# A helical minibinder against a MOSC beta barrel protein

The starting design is a 70-residue minibinder that rests its first two helices against the target, a MOSC N-terminal beta barrel domain-containing protein from Actinomycetota. All structures and binding outcomes here come from computation, not measurement.

Target sequence: MVTLESPADGAGNPTVALVRAVRVFPVKGMDAAAARTVRLDGAGVVGDRRHAVVDEAGVLLTADAEPRLRSVSAWLDTDSAVRLDVPGAAPGLGAEAAGAALTEYLGRWVHVTPVDPSRTLDAPVHIVSVQALEAAERGEHEVADCACSLDEPRSNFVVDVRDEAGAAGREEDWIGRRMRIGDAVVEVERKPGHCLGVYAQVVVPGEVQAGDAAVLVP

Starting binder: RDPDRVDPRELLWHLYRFYRRRPDDPGAQELLRRWLRRAAAGEPVDRDDPEFRRLVEEARRSRAFRRLFD

A model of the two together, with the target as the first chain:
Amino acid sequence: MVTLESPADGAGNPTVALVRAVRVFPVKGMDAAAARTVRLDGAGVVGDRRHAVVDEAGVLLTADAEPRLRSVSAWLDTDSAVRLDVPGAAPGLGAEAAGAALTEYLGRWVHVTPVDPSRTLDAPVHIVSVQALEAAERGEHEVADCACSLDEPRSNFVVDVRDEAGAAGREEDWIGRRMRIGDAVVEVERKPGHCLGVYAQVVVPGEVQAGDAAVLVP
Amino acid sequence: RDPDRVDPRELLWHLYRFYRRRPDDPGAQELLRRWLRRAAAGEPVDRDDPEFRRLVEEARRSRAFRRLFD
């Protein structure tokens, strides 16, 4: 008995992983709220890293330069507007009010602004396995020194690799392959230079939620 | 660090961050949001509230939560 759900997609392609978590990170460098479902389009995960914090000189803040950003959470509300939870303020601030709260929190003037994702993302989709995260916690990964958040990496998909994955065992083994995740298809392209997991491009748009199968496809 | 020795407002914030990452308890998320609004308005955080203590005890079992205090 392989799983409680179908182990393959009906075309004989085996399930290599199950989606454990789906995430959107609307603001560069910040934490995210839990999501039940995300949508992929041609540009990546809808709403992902479309905002950033900038200082008075217009310089984009990263979590490496300002680690306290990792303690701020951001999500998209039902109208797709960005909401922030800033320590010390009421939760769910809109971007303009969040600028004031962040200024107080960081001790210097900043604001939240829309930005082109080319300034915030190395790739449209980031996938990491539970297995890679567990290995890193044991000190078994070469990238253990990267300055990533406590939820490292800030990946759109956390997947649980299935025992029956065989030679397609981990996300690094998927590079160069196409993968159907839920209703979407991605092409896995490369390892990040500084974090765990793999980067991917969207081939077929679609929705993805926790519990969905990830299947390697032609 | 020990959650029992942390300022109650800081503990509440860490609880909220913990439950925000977990979609399977929307009741906890809503309760924590209400408490955060009250705290932002200047009301003290009651760490002896039974629901507050329950949420701390549940979260304490997670390594991810314990790391927030390191």

On binder helix 1, Trp13 and Tyr16 lie against the target stretch from Asp85 to Pro91. The binder's Arg17 and Arg21 pair with target Asp31, and its Arg20 with target Asp85. Helix 2 covers target Ala89, Ala90 and Pro91, while helix 4 reaches target Glu137. Each step edits the parent, meaning the best binder so far.

## Helix 1 and the outlying helices

Is the Arg17 to Tyr variant a gain or a loss for binding? Seemingly a loss, by the prediction, so the parent stays.

Arg17, on helix 1, forms a salt bridge with target Asp31, hydrogen-bonds to the backbone of target Arg70 and leans on target Ser71. Tyrosine lacks the charge and flexible reach that probably make this combination possible. The variant cannot be placed reliably on the target.

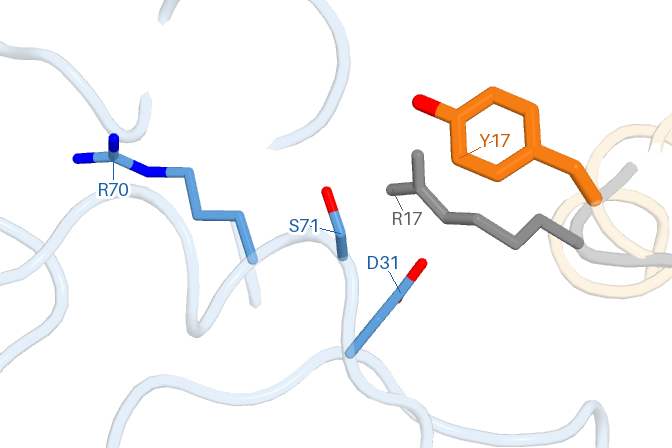
Arg17 to Tyr, with the old side chain in gray, the new one in orange, and target Asp31, Arg70 and Ser71 in blue. The close-ups each come from a single predicted structure, whose polar contacts are dashed; only those that persist from model to model count as bonds in the text.

Could Glu58 to Arg boost binding to the target? No, predicted binding stays about level, and the edit is dropped.

Neither side chain makes a lasting target contact from this spot on helix 3, which may be why even a charge reversal matters little.

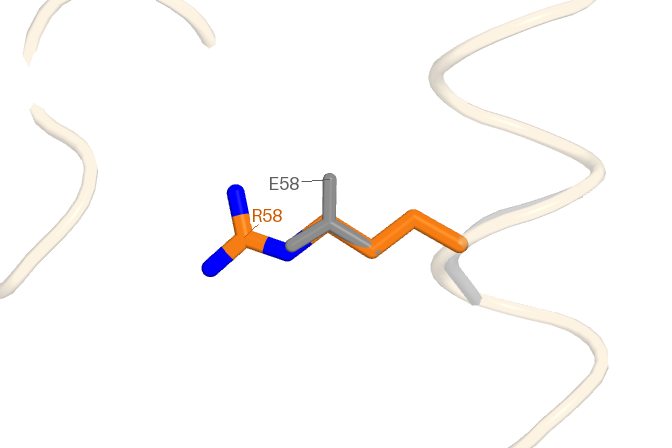
Glu58 to Arg, with the old binder laid onto the new pose and no target residue near enough to draw.

Does Arg21 to Gln render the binder less effective? No, it is predicted to bind about equally well, and the parent keeps Arg21.

This helix 1 position trades a salt bridge with target Asp31 for a hydrogen bond to the backbone of target Ala32. One polar contact plausibly makes up for the other.

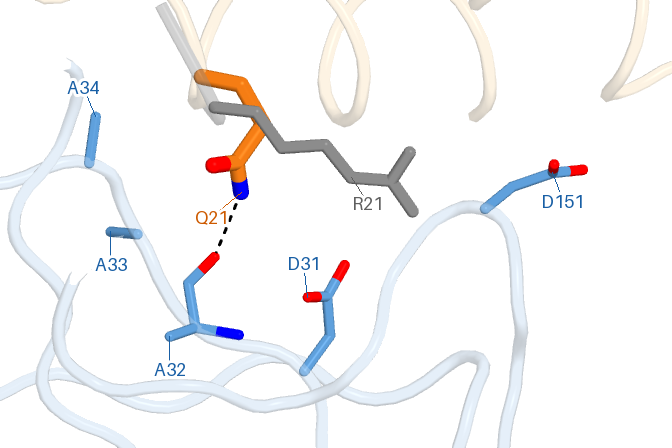
Arg21 to Gln, beside target Asp31, Ala32, Ala33, Ala34 and Asp151.

Would you call Tyr16 to Ile a gain or a loss? A predicted loss, so Tyr16 stays.

From helix 1, the tyrosine hydrogen-bonds to target Asp85 and rests against both that residue and target Pro91. Isoleucine is shorter and has no hydroxyl, so it probably cannot span the two. Its own contacts are unknown, because the variant's pose is uncertain.

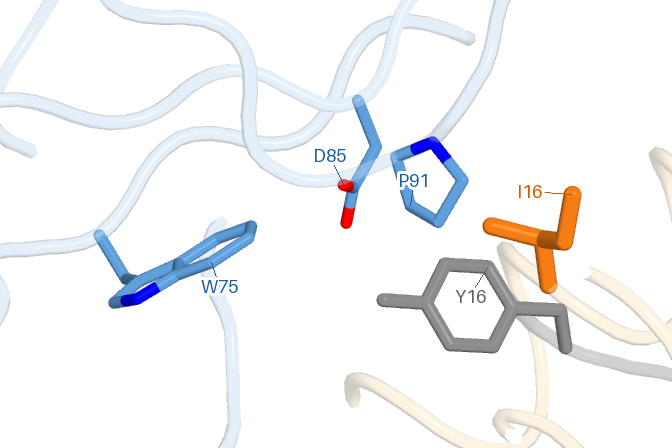
Tyr16 to Ile, laid onto the parent's pose near target Trp75, Asp85 and Pro91.

Could Leu68 to Thr strengthen binding? No, computed binding holds roughly steady, and the parent is unchanged.

Neither leucine nor the smaller, more polar threonine consistently touches the target from this site on helix 4, which fits the level result.

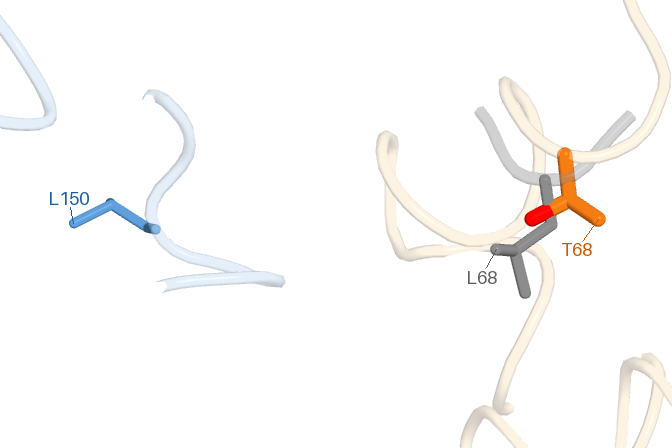
Leu68 to Thr, with target Leu150.

## Around helix 2 and the loop before it

Does Ala40 to Leu make the binder less effective? No, it is predicted to be about as effective, and Ala40 is retained.

The small alanine on helix 2 nestles against target Ala89 and Ala90. With leucine there is no dependable pose, so it remains doubtful whether the larger side chain fits the same way.

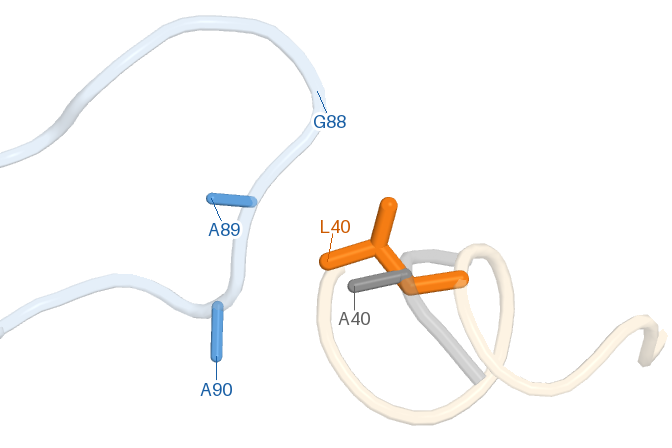
Ala40 to Leu, beside target Gly88, Ala89 and Ala90.

Is Tyr16 to Ala, together with Leu36 to Val, a gain or a loss? The prediction points to a loss, and neither edit is kept.

Alanine removes the ring and hydroxyl with which binder Tyr16 engages target Asp85 and Pro91. Valine shortens a helix 2 side chain that also meets that proline. Thinner packing there is a plausible cause, but the variant has no trustworthy pose, and the blame cannot be divided between the edits.

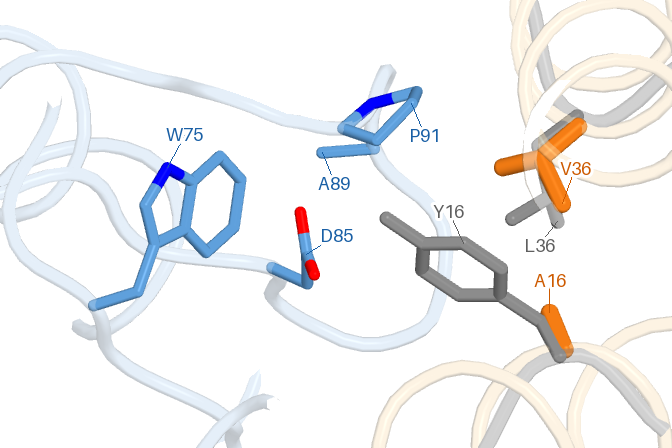
Tyr16 to Ala and Leu36 to Val, laid onto the parent's pose near target Trp75, Asp85, Ala89 and Pro91.

Could Pro26 to Asp boost binding? Yes, it is predicted to, and this variant becomes the parent.

The proline, early in helix 2, only grazes target Arg36. Aspartate suits the start of a helix and could be drawn to that arginine's positive charge. It holds no steady target contact in this variant, however, so the contacts alone do not explain the gain.

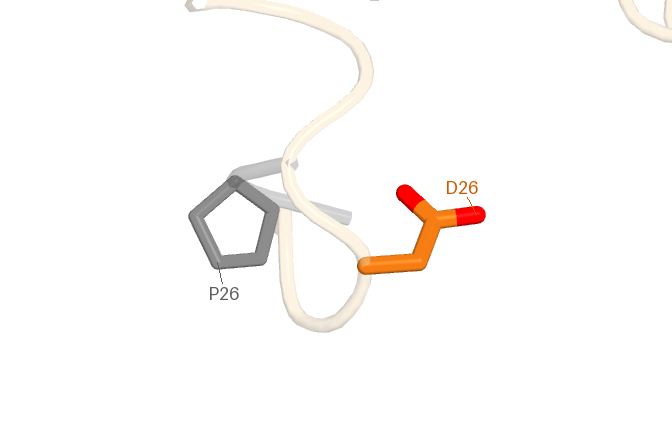
Pro26 to Asp, with the old binder laid onto the new pose and no target residue close enough to show.

Does Arg33 to Asn render the binder less effective? Yes, weaker binding is predicted, so Arg33 stays.

On helix 2, the long arginine lies against target Pro91, whereas asparagine hardly reaches it. Proline offers no charge to pair with, so arginine's value here probably comes from its length and packing surface.

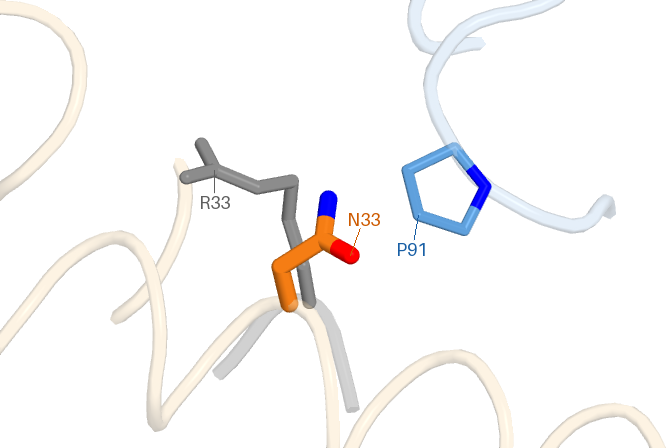
Arg33 to Asn, beside target Pro91.

Is Asp24 to Gly a gain or a loss, in your view? A computed gain, and the edit is carried forward.

The aspartate, in the loop between helices 1 and 2, merely brushes target Arg36, and glycine has no regular partner. Elsewhere, binder Pro23 gains packing against target Ala34 and binder Arg67 gains a salt bridge with target Glu137, while binder Ala64 leaves target Asp151. Glycine's backbone freedom may let the loop, and the binder with it, settle differently.

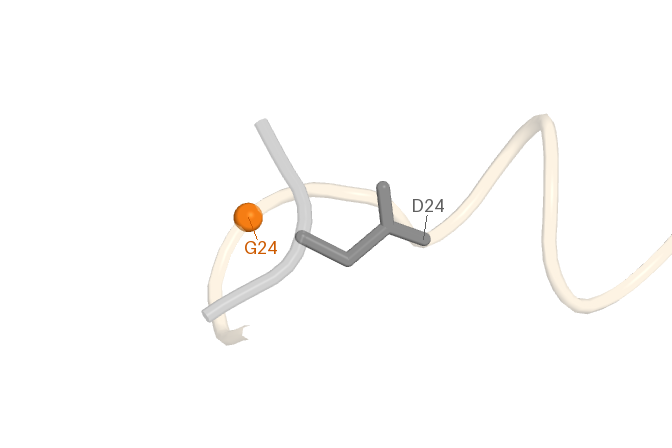
Asp24 to Gly, with no target residue near enough to draw.

## The face toward target Asp85 to Pro91

Could Arg9 to Tyr improve binding? No, it is expected to reduce binding, and the parent stands.

Arg9, on helix 1, has no persistent target contact. Tyrosine sits against target Gly88 and hydrogen-bonds to its backbone, but binder Arg17 loses a salt bridge that it makes with target Glu152 in the parent. The new contact may come at the expense of the fit farther along the helix.

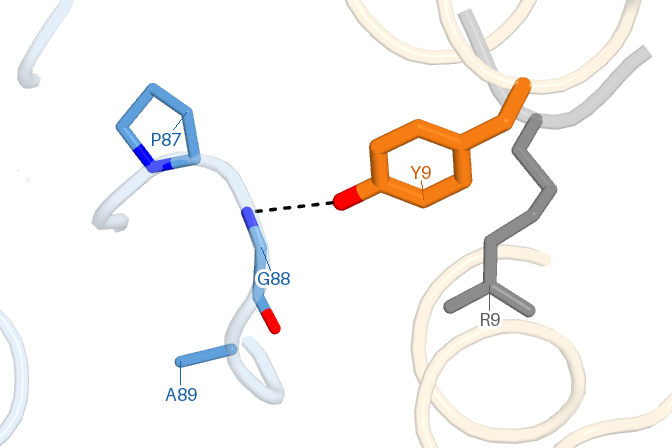
Arg9 to Tyr, beside target Pro87, Gly88 and Ala89.

Does Tyr16 to Leu leave the binder less effective? Yes, far less effective by the prediction, and the edit is set aside.

Leucine suits a helix but cannot reproduce the tyrosine's hydrogen bond to target Asp85, and no reliable pose shows whether it still reaches target Pro91. As with isoleucine and alanine, the result suggests that a parent that uses this bond depends on the tyrosine.

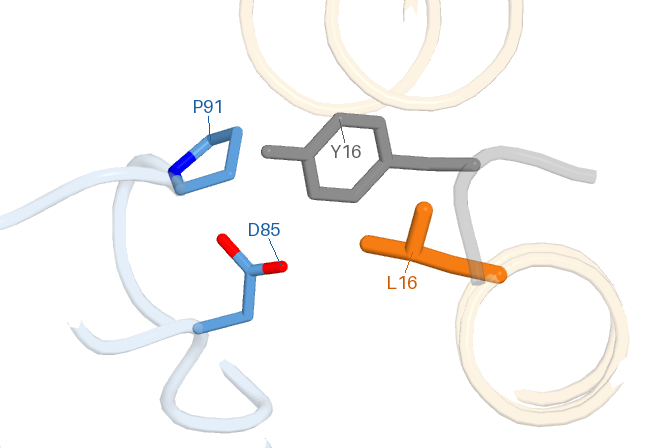
Tyr16 to Leu, with target Asp85 and Pro91.

Are Trp13 to Tyr and Arg37 to Glu together a gain or a loss? Seemingly a gain, as modelled, and both enter the parent.

On helix 1, Tyr13 keeps the tryptophan's packing against target Asp85, Val86 and Pro87 and adds hydrogen bonds to the backbones of target Ser71 and Asp85. On helix 2, Glu37 rests on target Pro91 as the arginine does. Meanwhile, binder Tyr16 and Arg20 lose their polar links to target Asp85, and binder Arg17 loses its bridge to target Glu152, so losing that bridge need not mean a worse design. The new backbone bonds may outweigh these losses, but neither edit is tested alone.

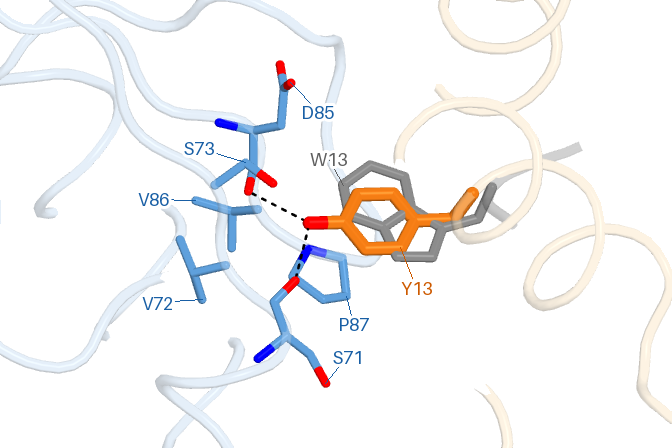
Trp13 to Tyr, among target Ser71, Val72, Ser73, Asp85, Val86 and Pro87.

Could Arg5 to Asp, Arg9 to Tyr and Tyr16 to Leu jointly boost binding? Yes, predicted binding improves, and all three are carried forward.

Binder position 5, in a loop, has no steady target contact before or after. Tyr9 now lies along target Gly88 and Ala89 and hydrogen-bonds to both backbones. Leu16 only skims target Asp85 and Pro91, giving up the tyrosine's firmer contact with the proline. Binder Arg20 regains its bridge to target Asp85 and its packing against target Ala33, and binder Arg21 meets target Glu152.

Two of these edits are predicted losses when made singly in an earlier parent. Here Tyr16 has already lost its hydrogen bond, so replacing it may cost less. The credit still belongs to the three edits as a set.

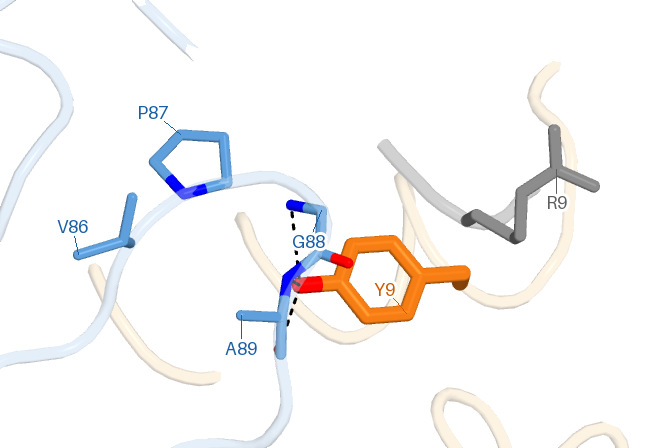
Arg9 to Tyr, beside target Val86, Pro87, Gly88 and Ala89.

## Helix 4 at the rim

Does Leu68 to Ala render the binder less effective? No, it is predicted to be more effective, and the edit is kept.

Neither residue holds a steady target contact, so the contacts leave this gain unexplained. Threonine here makes little difference in an earlier parent, which cautions against crediting smaller size alone.

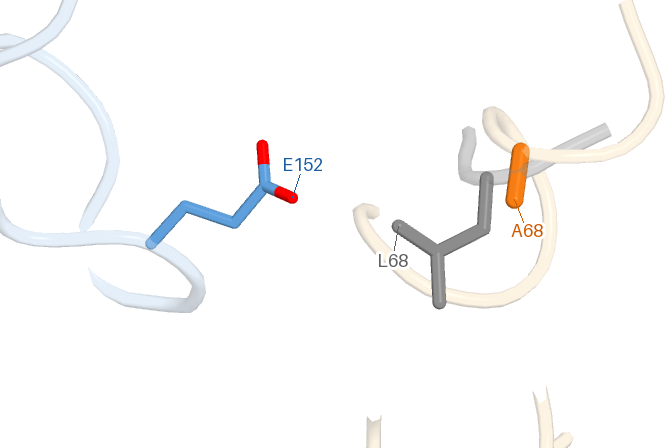
Leu68 to Ala, with target Glu152.

## What the target wants

The best design overall carries Arg5 to Asp, Arg9 to Tyr, Trp13 to Tyr, Tyr16 to Leu, Asp24 to Gly, Pro26 to Asp, Arg37 to Glu and Leu68 to Ala. It is predicted to bind far better than the start, with a confidently modelled interface.

Final binder: RDPDDVDPYELLYHLLRFYRRRPGDDGAQELLRRWLERAAAGEPVDRDDPEFRRLVEEARRSRAFRRAFD

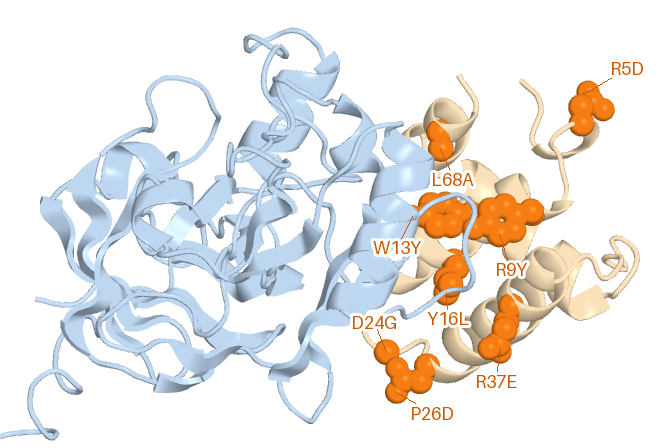
The whole final complex, with the target in pale blue, the binder in pale orange and the side chains that differ from the start as orange spheres.

The predictions favor an interface carried by binder helix 1. Its tyrosines at 9 and 13, each adopted alongside other edits, combine ring packing with hydrogen bonds to the target's backbone. Its arginines at 17, 20 and 21 answer the negative charges of target Asp31, Asp85 and Glu152, although glutamine serves about as well at 21 in the starting design.

On helix 2, the favored design surrounds target Pro91 with long side chains at 33, 36 and 37, and sets a small alanine at 40 against target Ala90. Binder Asp26 pairs with target Arg36 in the final complex. Glycine at binder position 24 and alanine at 68 are favored without steady contacts of their own.

The predictions argue against trading binder Arg17 for a neutral ring, shortening binder Arg33, or replacing binder Tyr16 while it hydrogen-bonds to target Asp85. They also favor judging each edit in its current parent, since one that loses alone can be part of a later gain.